Biochemist: The target is a bacterial collagen-like protein: MGPRGEPGPRGPKGPPGYPQNSVFASFLGQEIVMPESASLPLKIDIPDTTQNISLSNNYSVILTPGYYAIYYYIFTVTKKHGFVKLTPILNGSEQTVYTSYGEAAKKKGIFVISRYFIMEMPSVSTLFFAWYSSAGACKMNMNLSIEKLWKQ

The starting design is a 93-residue minibinder: SEKDERSEAIKAEIASLSEEAADEFEESNPEAAKVFRKAAKKVKQAGNDAEEMMRIFFELFKGINDAMEDPEEAFGPLAKILNGFMAFVLLNH

The two are predicted to dock like this:
Amino acid sequence: MGPRGEPGPRGPKGPPGYPQNSVFASFLGQEIVMPESASLPLKIDIPDTTQNISLSNNYSVILTPGYYAIYYYIFTVTKKHGFVKLTPILNGSEQTVYTSYGEAAKKKGIFVISRYFIMEMPSVSTLFFAWYSSAGACKMNMNLSIEKLWKQ
Amino acid sequence: SEKDERSEAIKAEIASLSEEAADEFEESNPEAAKVFRKAAKKVKQAGNDAEEMMRIFFELFKGINDAMEDPEEAFGPLAKILNGFMAFVLLNH
């Protein structure tokens, strides 16, 4: 990814880290108590105003056709030693090649899993994330960012 | 450039949050406070390089796990700091 040409600084404040002129949404979860197996709950942080990325039923994202960059991190603590995983589910189908794993190496240890990947949505699609922990219930924070890529 | 200015602003925020966390733990867990201050210092010195910043992040994360018997006590401060690292990586990847 090469640098872009830049204008000078804008006015005194804009939202930090907020993409301009893109189809973008972010979702945030703070201090969620996750059971050992559940869909990752999502709350809108930065909504997409172009109606390409929307939230349904507190865990499903609805995406219009196109290519999407998907980025997340999950910061978590577990009760026991074990592992965790997060699997994207697209239109009811597990996307196992994009499963992320984390190892909880000690009780009450903190750890992060994060991933960046590109997915094609060939039609209006439903995306959610399946969470599993062999290390007991988890307290977690998460951020999920989804951007529709430029068609050219 | 605007990207460089945004990158520097994000690093300043991470460093500030790390110093705040260090202050929070100074009395109760001086070793954790030291880890947070080291991260703040390293972030201030880092270039606008995603790989370098990810290395600093992992050192902070490992350091807190090593320094604290109950790292869950640092969950709030670390979550704020992590948001900054992830914003930086997204901008600079």

How does it sit?

Structural biologist: All structures and outcomes here are computed, not measured. The binder lays helices 3 and 4 across the target's strands. From helix 3, Phe57, Phe61 and Ile64 cover the target's Ile110 to Val112. From helix 4, Phe75, Leu78, Ala79, Leu82 and Met86 lie over the target's Tyr73, Phe75 and Val77, so each chain has a Phe75. Binder Asp70 and Glu72 form salt bridges with target Lys108 and Lys139.

Biochemist: Call the best design so far the template. Is the N65T mutant predicted to bind more strongly?

Structural biologist: No, it appears to bind more weakly. In helix 3, Asn65 hydrogen-bonds to the target's Ile110 backbone and, through its own backbone, to target Lys106. Threonine may be too short for the first bond, but this mutant cannot be placed reliably.

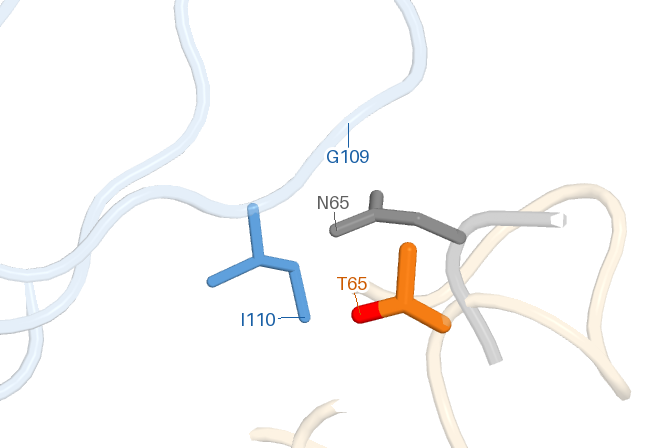
N65T beside target Gly109 and Ile110, with the old side chain gray, the new one orange and target residues blue. Only one of the repeated predictions is pictured each time, with dashes for its possible hydrogen bonds; only those that persist from model to model count as bonds in the text.

Biochemist: Is L82V tolerated without loss of affinity?

Structural biologist: Yes, and predicted affinity even improves greatly, so Val82 enters the template. Like leucine, it rests against target Tyr73, Phe75 and Val112. Unchanged partners don't explain the gain, though a shorter side chain may let helix 4 settle better.

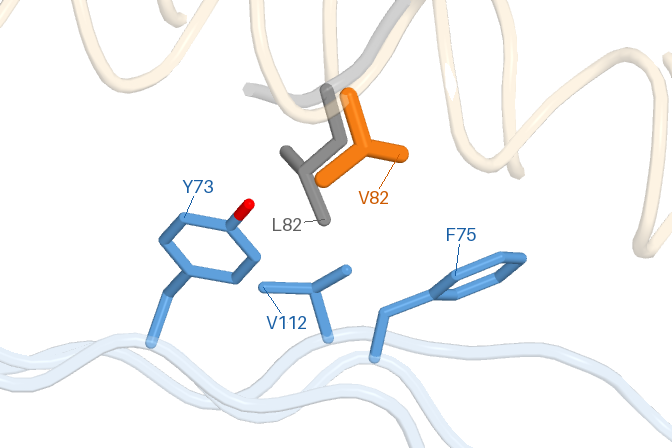
L82V with target Tyr73, Phe75 and Val112.

Biochemist: What would you expect M86A to do to binding?

Structural biologist: Probably weaken it severely. Alanine still meets target Tyr73, but the binder shifts and its Val82 leaves target Val112. Methionine's length may help seat helix 4.

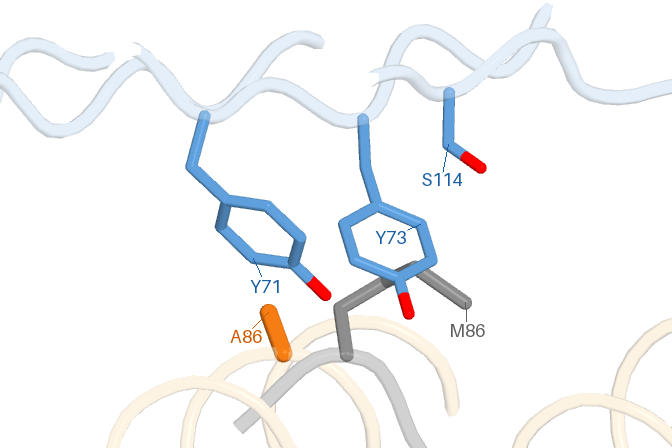
M86A with target Tyr71, Tyr73 and Ser114.

Biochemist: Does N83H give the target a stronger partner than the template?

Structural biologist: Yes, a far stronger one in prediction, and His83 is kept. Histidine preserves asparagine's hydrogen bond to target Tyr73 and also lies against that residue, which plausibly explains the gain. Binder Phe75 and Leu90 pick up target Thr76 and Tyr116 respectively, although binder Leu78 and Ala79 lose some packing.

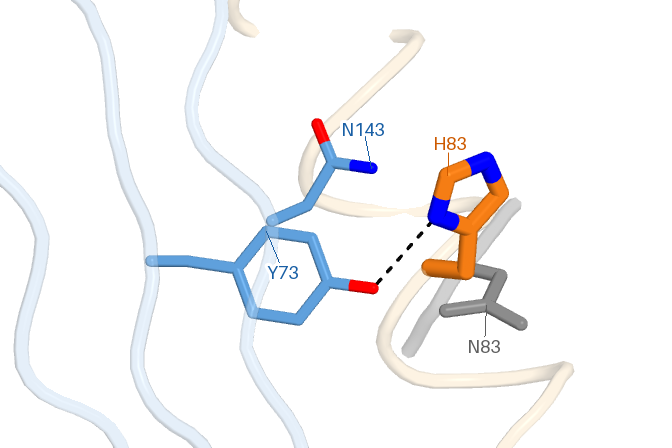
N83H with target Tyr73 and Asn143.

Biochemist: Is E69W/F75E predicted to bind more strongly?

Structural biologist: No, it appears to bind far more weakly. Binder loop position 69 only grazes the target either way. Binder Phe75 spans the target's Phe75 to Val77 and Lys139 to Asn141. Glutamate pairs with Lys139 and hydrogen-bonds to Asn141 there, but loses target Thr76 and Met140, and the binder moves. I suspect the missing ring, though this mutant cannot separate the substitutions.

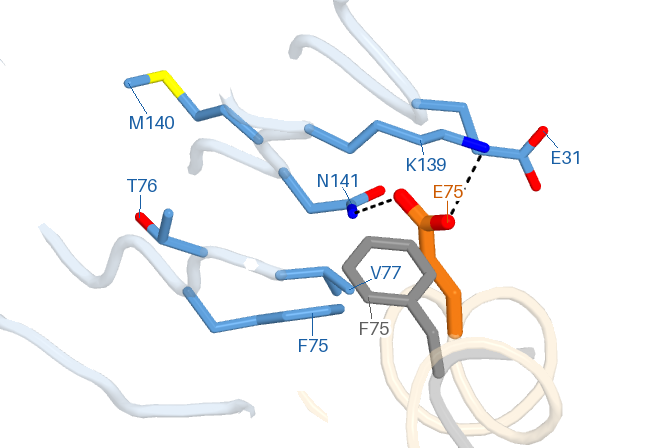
F75E amid target Glu31, Phe75 to Val77 and Lys139 to Asn141.

Biochemist: Is F75H alone tolerated?

Structural biologist: No, much of the predicted affinity is lost. Histidine hydrogen-bonds to target Asn141, but again target Thr76 and Met140 drop away and the pose changes. This patch seems to need a broad hydrophobic ring more than polar bonds.

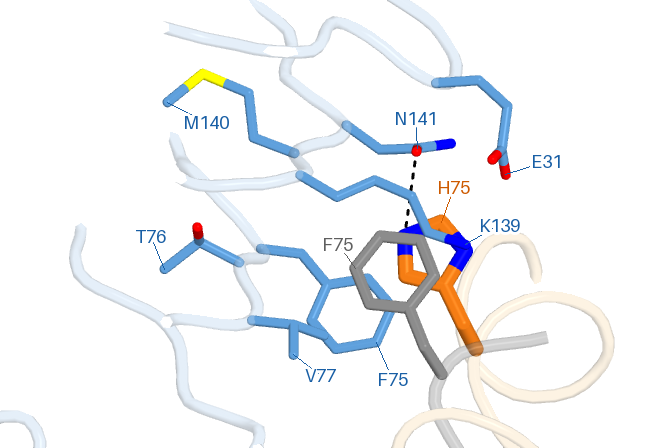
F75H amid target Glu31, Phe75 to Val77 and Lys139 to Asn141.

Biochemist: What should A79P do to binding, if anything?

Structural biologist: Probably weaken it sharply. Binder Ala79 now just brushes target Phe75 and Asn141. Proline presses on that phenylalanine, but lacks an amide hydrogen and may distort helix 4. The binder shifts, losing links from its Ile64, Met68 and Asp70 to target Ile110, Lys106 and Lys108.

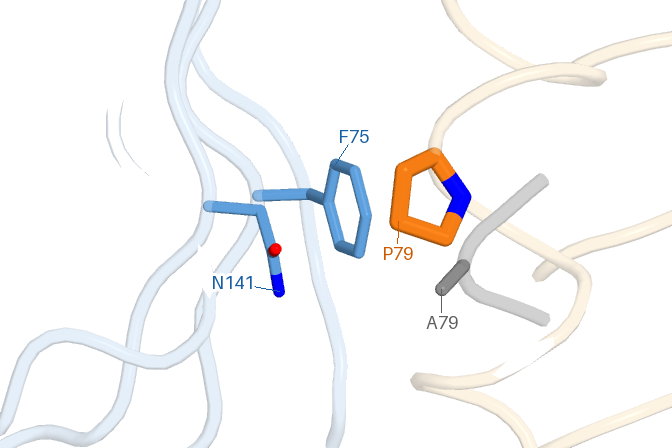
A79P with target Phe75 and Asn141.

Biochemist: Does F58Q/F61L make a stronger partner?

Structural biologist: Yes, it is predicted to be stronger, and both substitutions join the template. In helix 3, position 58 has no lasting target contact before or after. Leu61 keeps target Phe111 and Val112 while giving up target Phe75 and Ile110, and binder Pro71 gains target Lys108. These contacts offer no clear explanation, and neither substitution can take the credit alone.

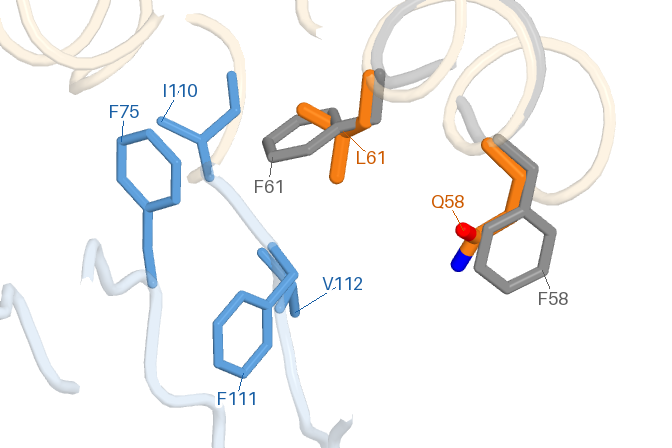
F58Q/F61L with target Phe75, Ile110, Phe111 and Val112.

Biochemist: Is E69F/V82L predicted to bind more strongly?

Structural biologist: No, it appears far weaker. Phe69 loses glutamate's faint touch on target Lys106. Leu82 adds target Val112 to valine's contacts, but hydrogen bonds from binder His83 to target Tyr73 and from the binder's Met86 backbone to target Tyr71 disappear. That fits the earlier preference for valine, although Phe69 may contribute.

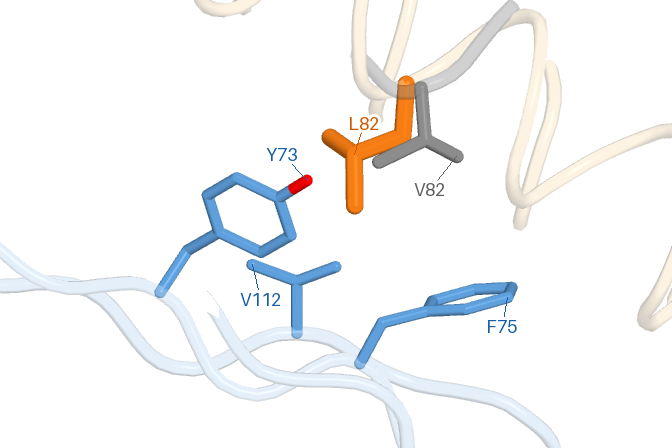
V82L with target Tyr73, Phe75 and Val112, the old binder laid onto the new pose.

Biochemist: Is V82L/L91R tolerated without loss of affinity?

Structural biologist: No, predicted affinity falls steeply. Binder position 91 makes no stable contact as either residue. Leu82 meets target Tyr73 and Phe75 as valine does, yet binder His83 again loses its hydrogen bond. Leucine is the common factor, so its extra bulk is the likelier cause.

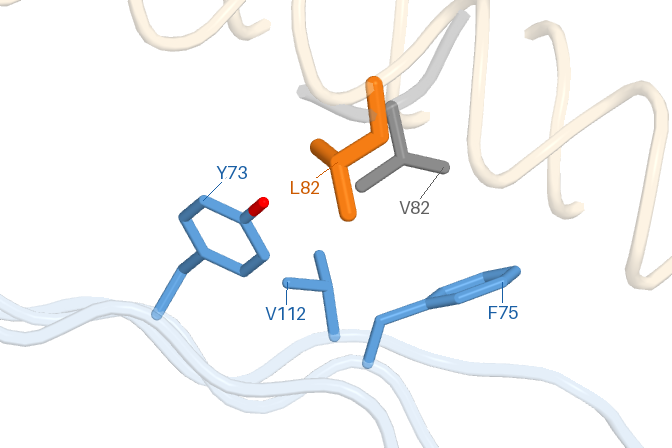
V82L with target Tyr73, Phe75 and Val112.

Biochemist: What would you expect from N65A?

Structural biologist: Probably weaker binding. Alanine touches target Ile110 but cannot make asparagine's hydrogen bond to its backbone. The binder slides, its backbone bonds at 65 and 68 switch from target Lys106 to Lys108, and its Asp70 salt bridge breaks. Asparagine seems to hold this region in register.

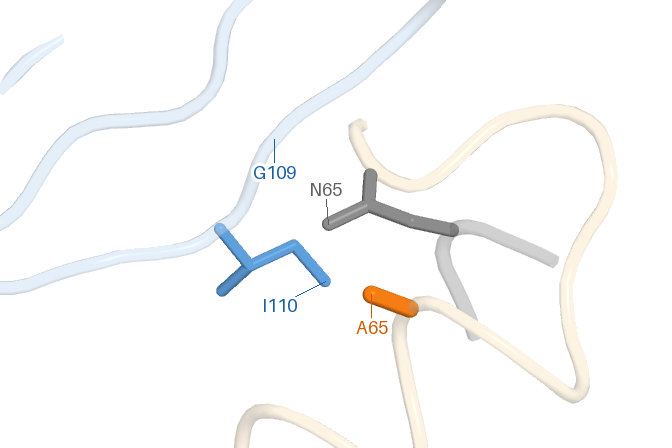
N65A with target Gly109 and Ile110.

Biochemist: Does E69D give the target a stronger partner?

Structural biologist: No, an equivalent one in prediction, so Glu69 stays. Both acids merely skim target Lys106 from the binder's loop, so their length probably matters little.

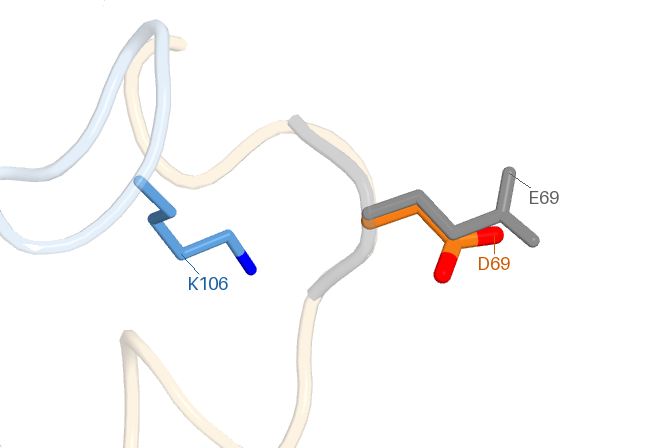
E69D with target Lys106.

Biochemist: Is L78H predicted to bind more strongly?

Structural biologist: No, it appears to bind far more weakly. Leu78 in helix 4 leans on target Phe75, whereas histidine finds no lasting contact. Binder Leu61 gains target Ile110, apparently without compensating.

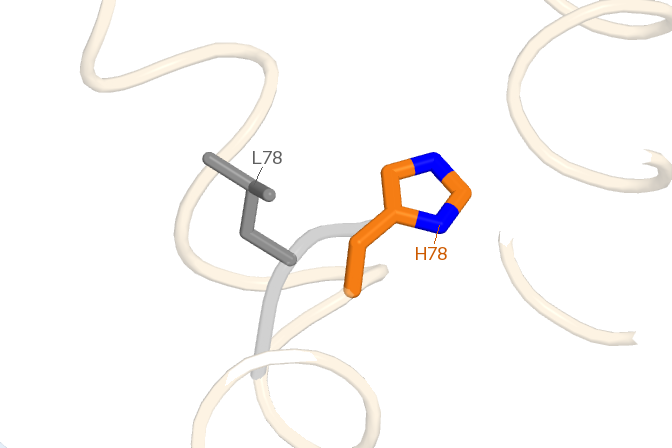
L78H, with the old binder laid onto the new pose.

Biochemist: Is L78Q tolerated?

Structural biologist: No, the predicted loss of affinity is large. The pose is too uncertain to say what replaces leucine's contact with target Phe75, but both polar replacements suggest that this position needs a hydrophobic side chain.

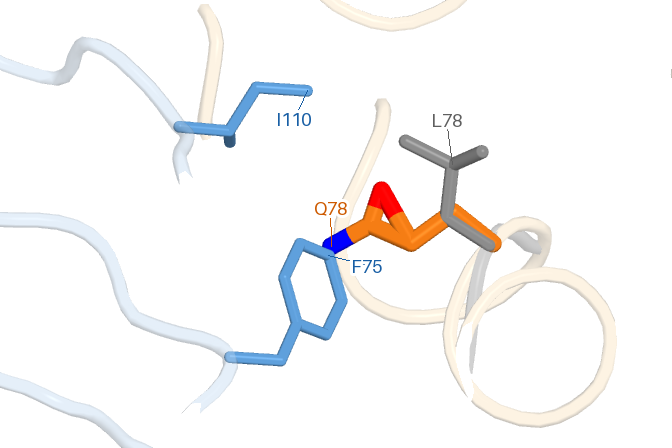
L78Q with target Phe75 and Ile110, the mutant laid onto the template's pose.

Biochemist: What would H83N/L90R do to binding?

Structural biologist: Probably weaken it. Asn83 keeps the hydrogen bond to target Tyr73 but loses the packing. Farther along helix 4, Arg90 retains target Tyr71 and bonds to target Ser145, but both it and binder His93 lose target Tyr116. The earlier N83H result implicates the reversal, leaving arginine's share unclear.

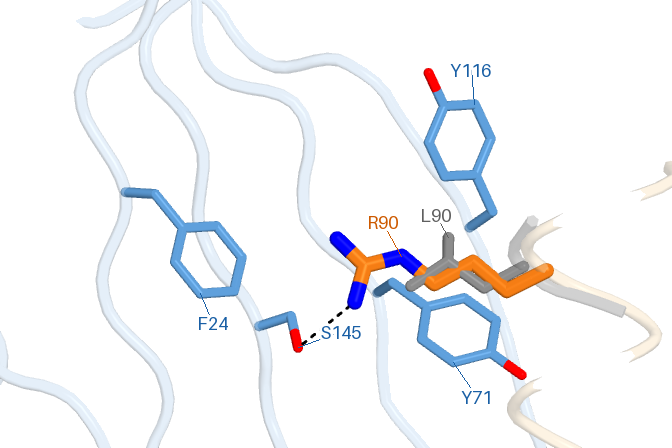
L90R with target Phe24, Tyr71, Tyr116 and Ser145.

Biochemist: Does V82W make a stronger partner than the template?

Structural biologist: No, a far weaker one, as modelled. Tryptophan reaches target Val112 as well as Tyr73 and Phe75, but binder His83 loses its hydrogen bond, and binder Leu61 and Ile64 lose target Val112 and Ile110. As with leucine, bulk here seems to disturb other contacts.

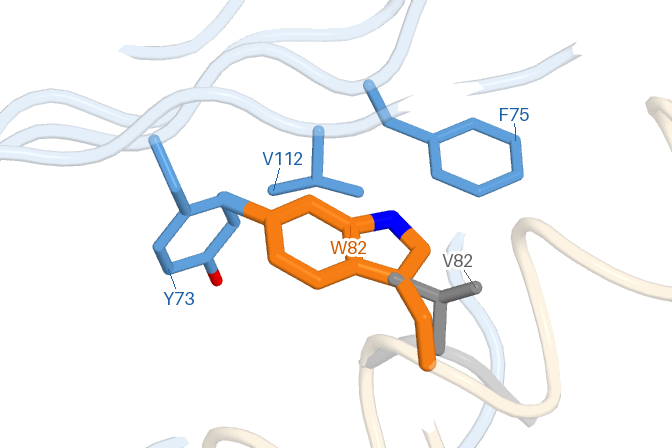
V82W with target Tyr73, Phe75 and Val112, the old binder laid onto the new pose.

Biochemist: Is M68Y predicted to bind more strongly?

Structural biologist: No, it appears comparable, and Met68 stays. This loop residue bonds to target Lys106 through its backbone, which tyrosine also does. Binder Glu72 gains a salt bridge to target Lys79, perhaps offsetting the lost links from binder Asp70 and Leu61 to target Lys108 and Val112.

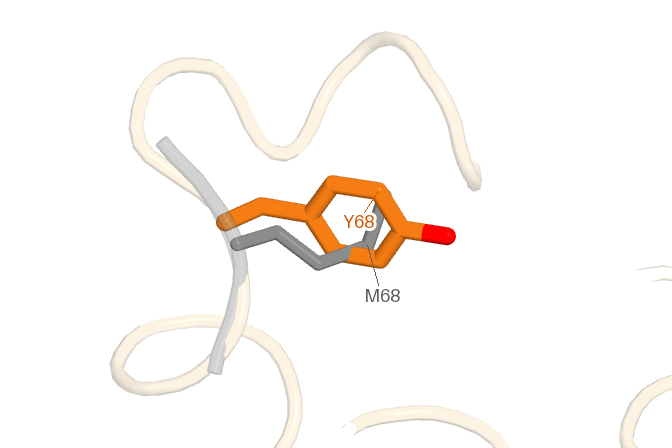
M68Y, with the old binder laid onto the new pose.

Biochemist: Which design ranks best overall?

Structural biologist: The F58Q/F61L/V82-containing template with His83, that is, F58Q/F61L/L82V/N83H. It is predicted to bind far better than the start, with a confidently modelled interface: SEKDERSEAIKAEIASLSEEAADEFEESNPEAAKVFRKAAKKVKQAGNDAEEMMRIFQELLKGINDAMEDPEEAFGPLAKIVHGFMAFVLLNH

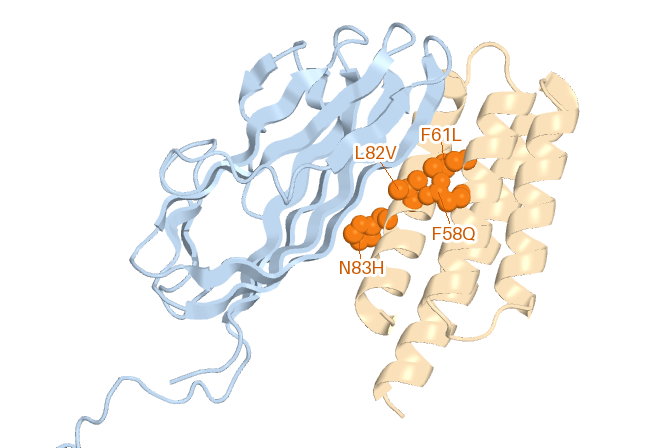
The whole final complex, target pale blue and binder pale orange, with the F58Q/F61L/L82V/N83H side chains as orange spheres.

Biochemist: So what does this target want from a binder?

Structural biologist: The predictions favor a closely fitted, mostly hydrophobic helix 4 over the target's Tyr73 and Phe75. On the binder, that means phenylalanine at 75, leucine at 78, compact valine at 82, histidine at 83 to both pack and hydrogen-bond, and methionine's reach at 86. In helix 3 they favor Asn65 for bonding to the target's backbone, and Leu61, assessed only alongside Gln58, against target Phe111 and Val112. The binder's loop accepts tyrosine at 68 or aspartate at 69 without gain. The predictions argue against polar residues at binder positions 75 and 78, proline at 79, extra bulk at 82, and shorter side chains at 65 or 86.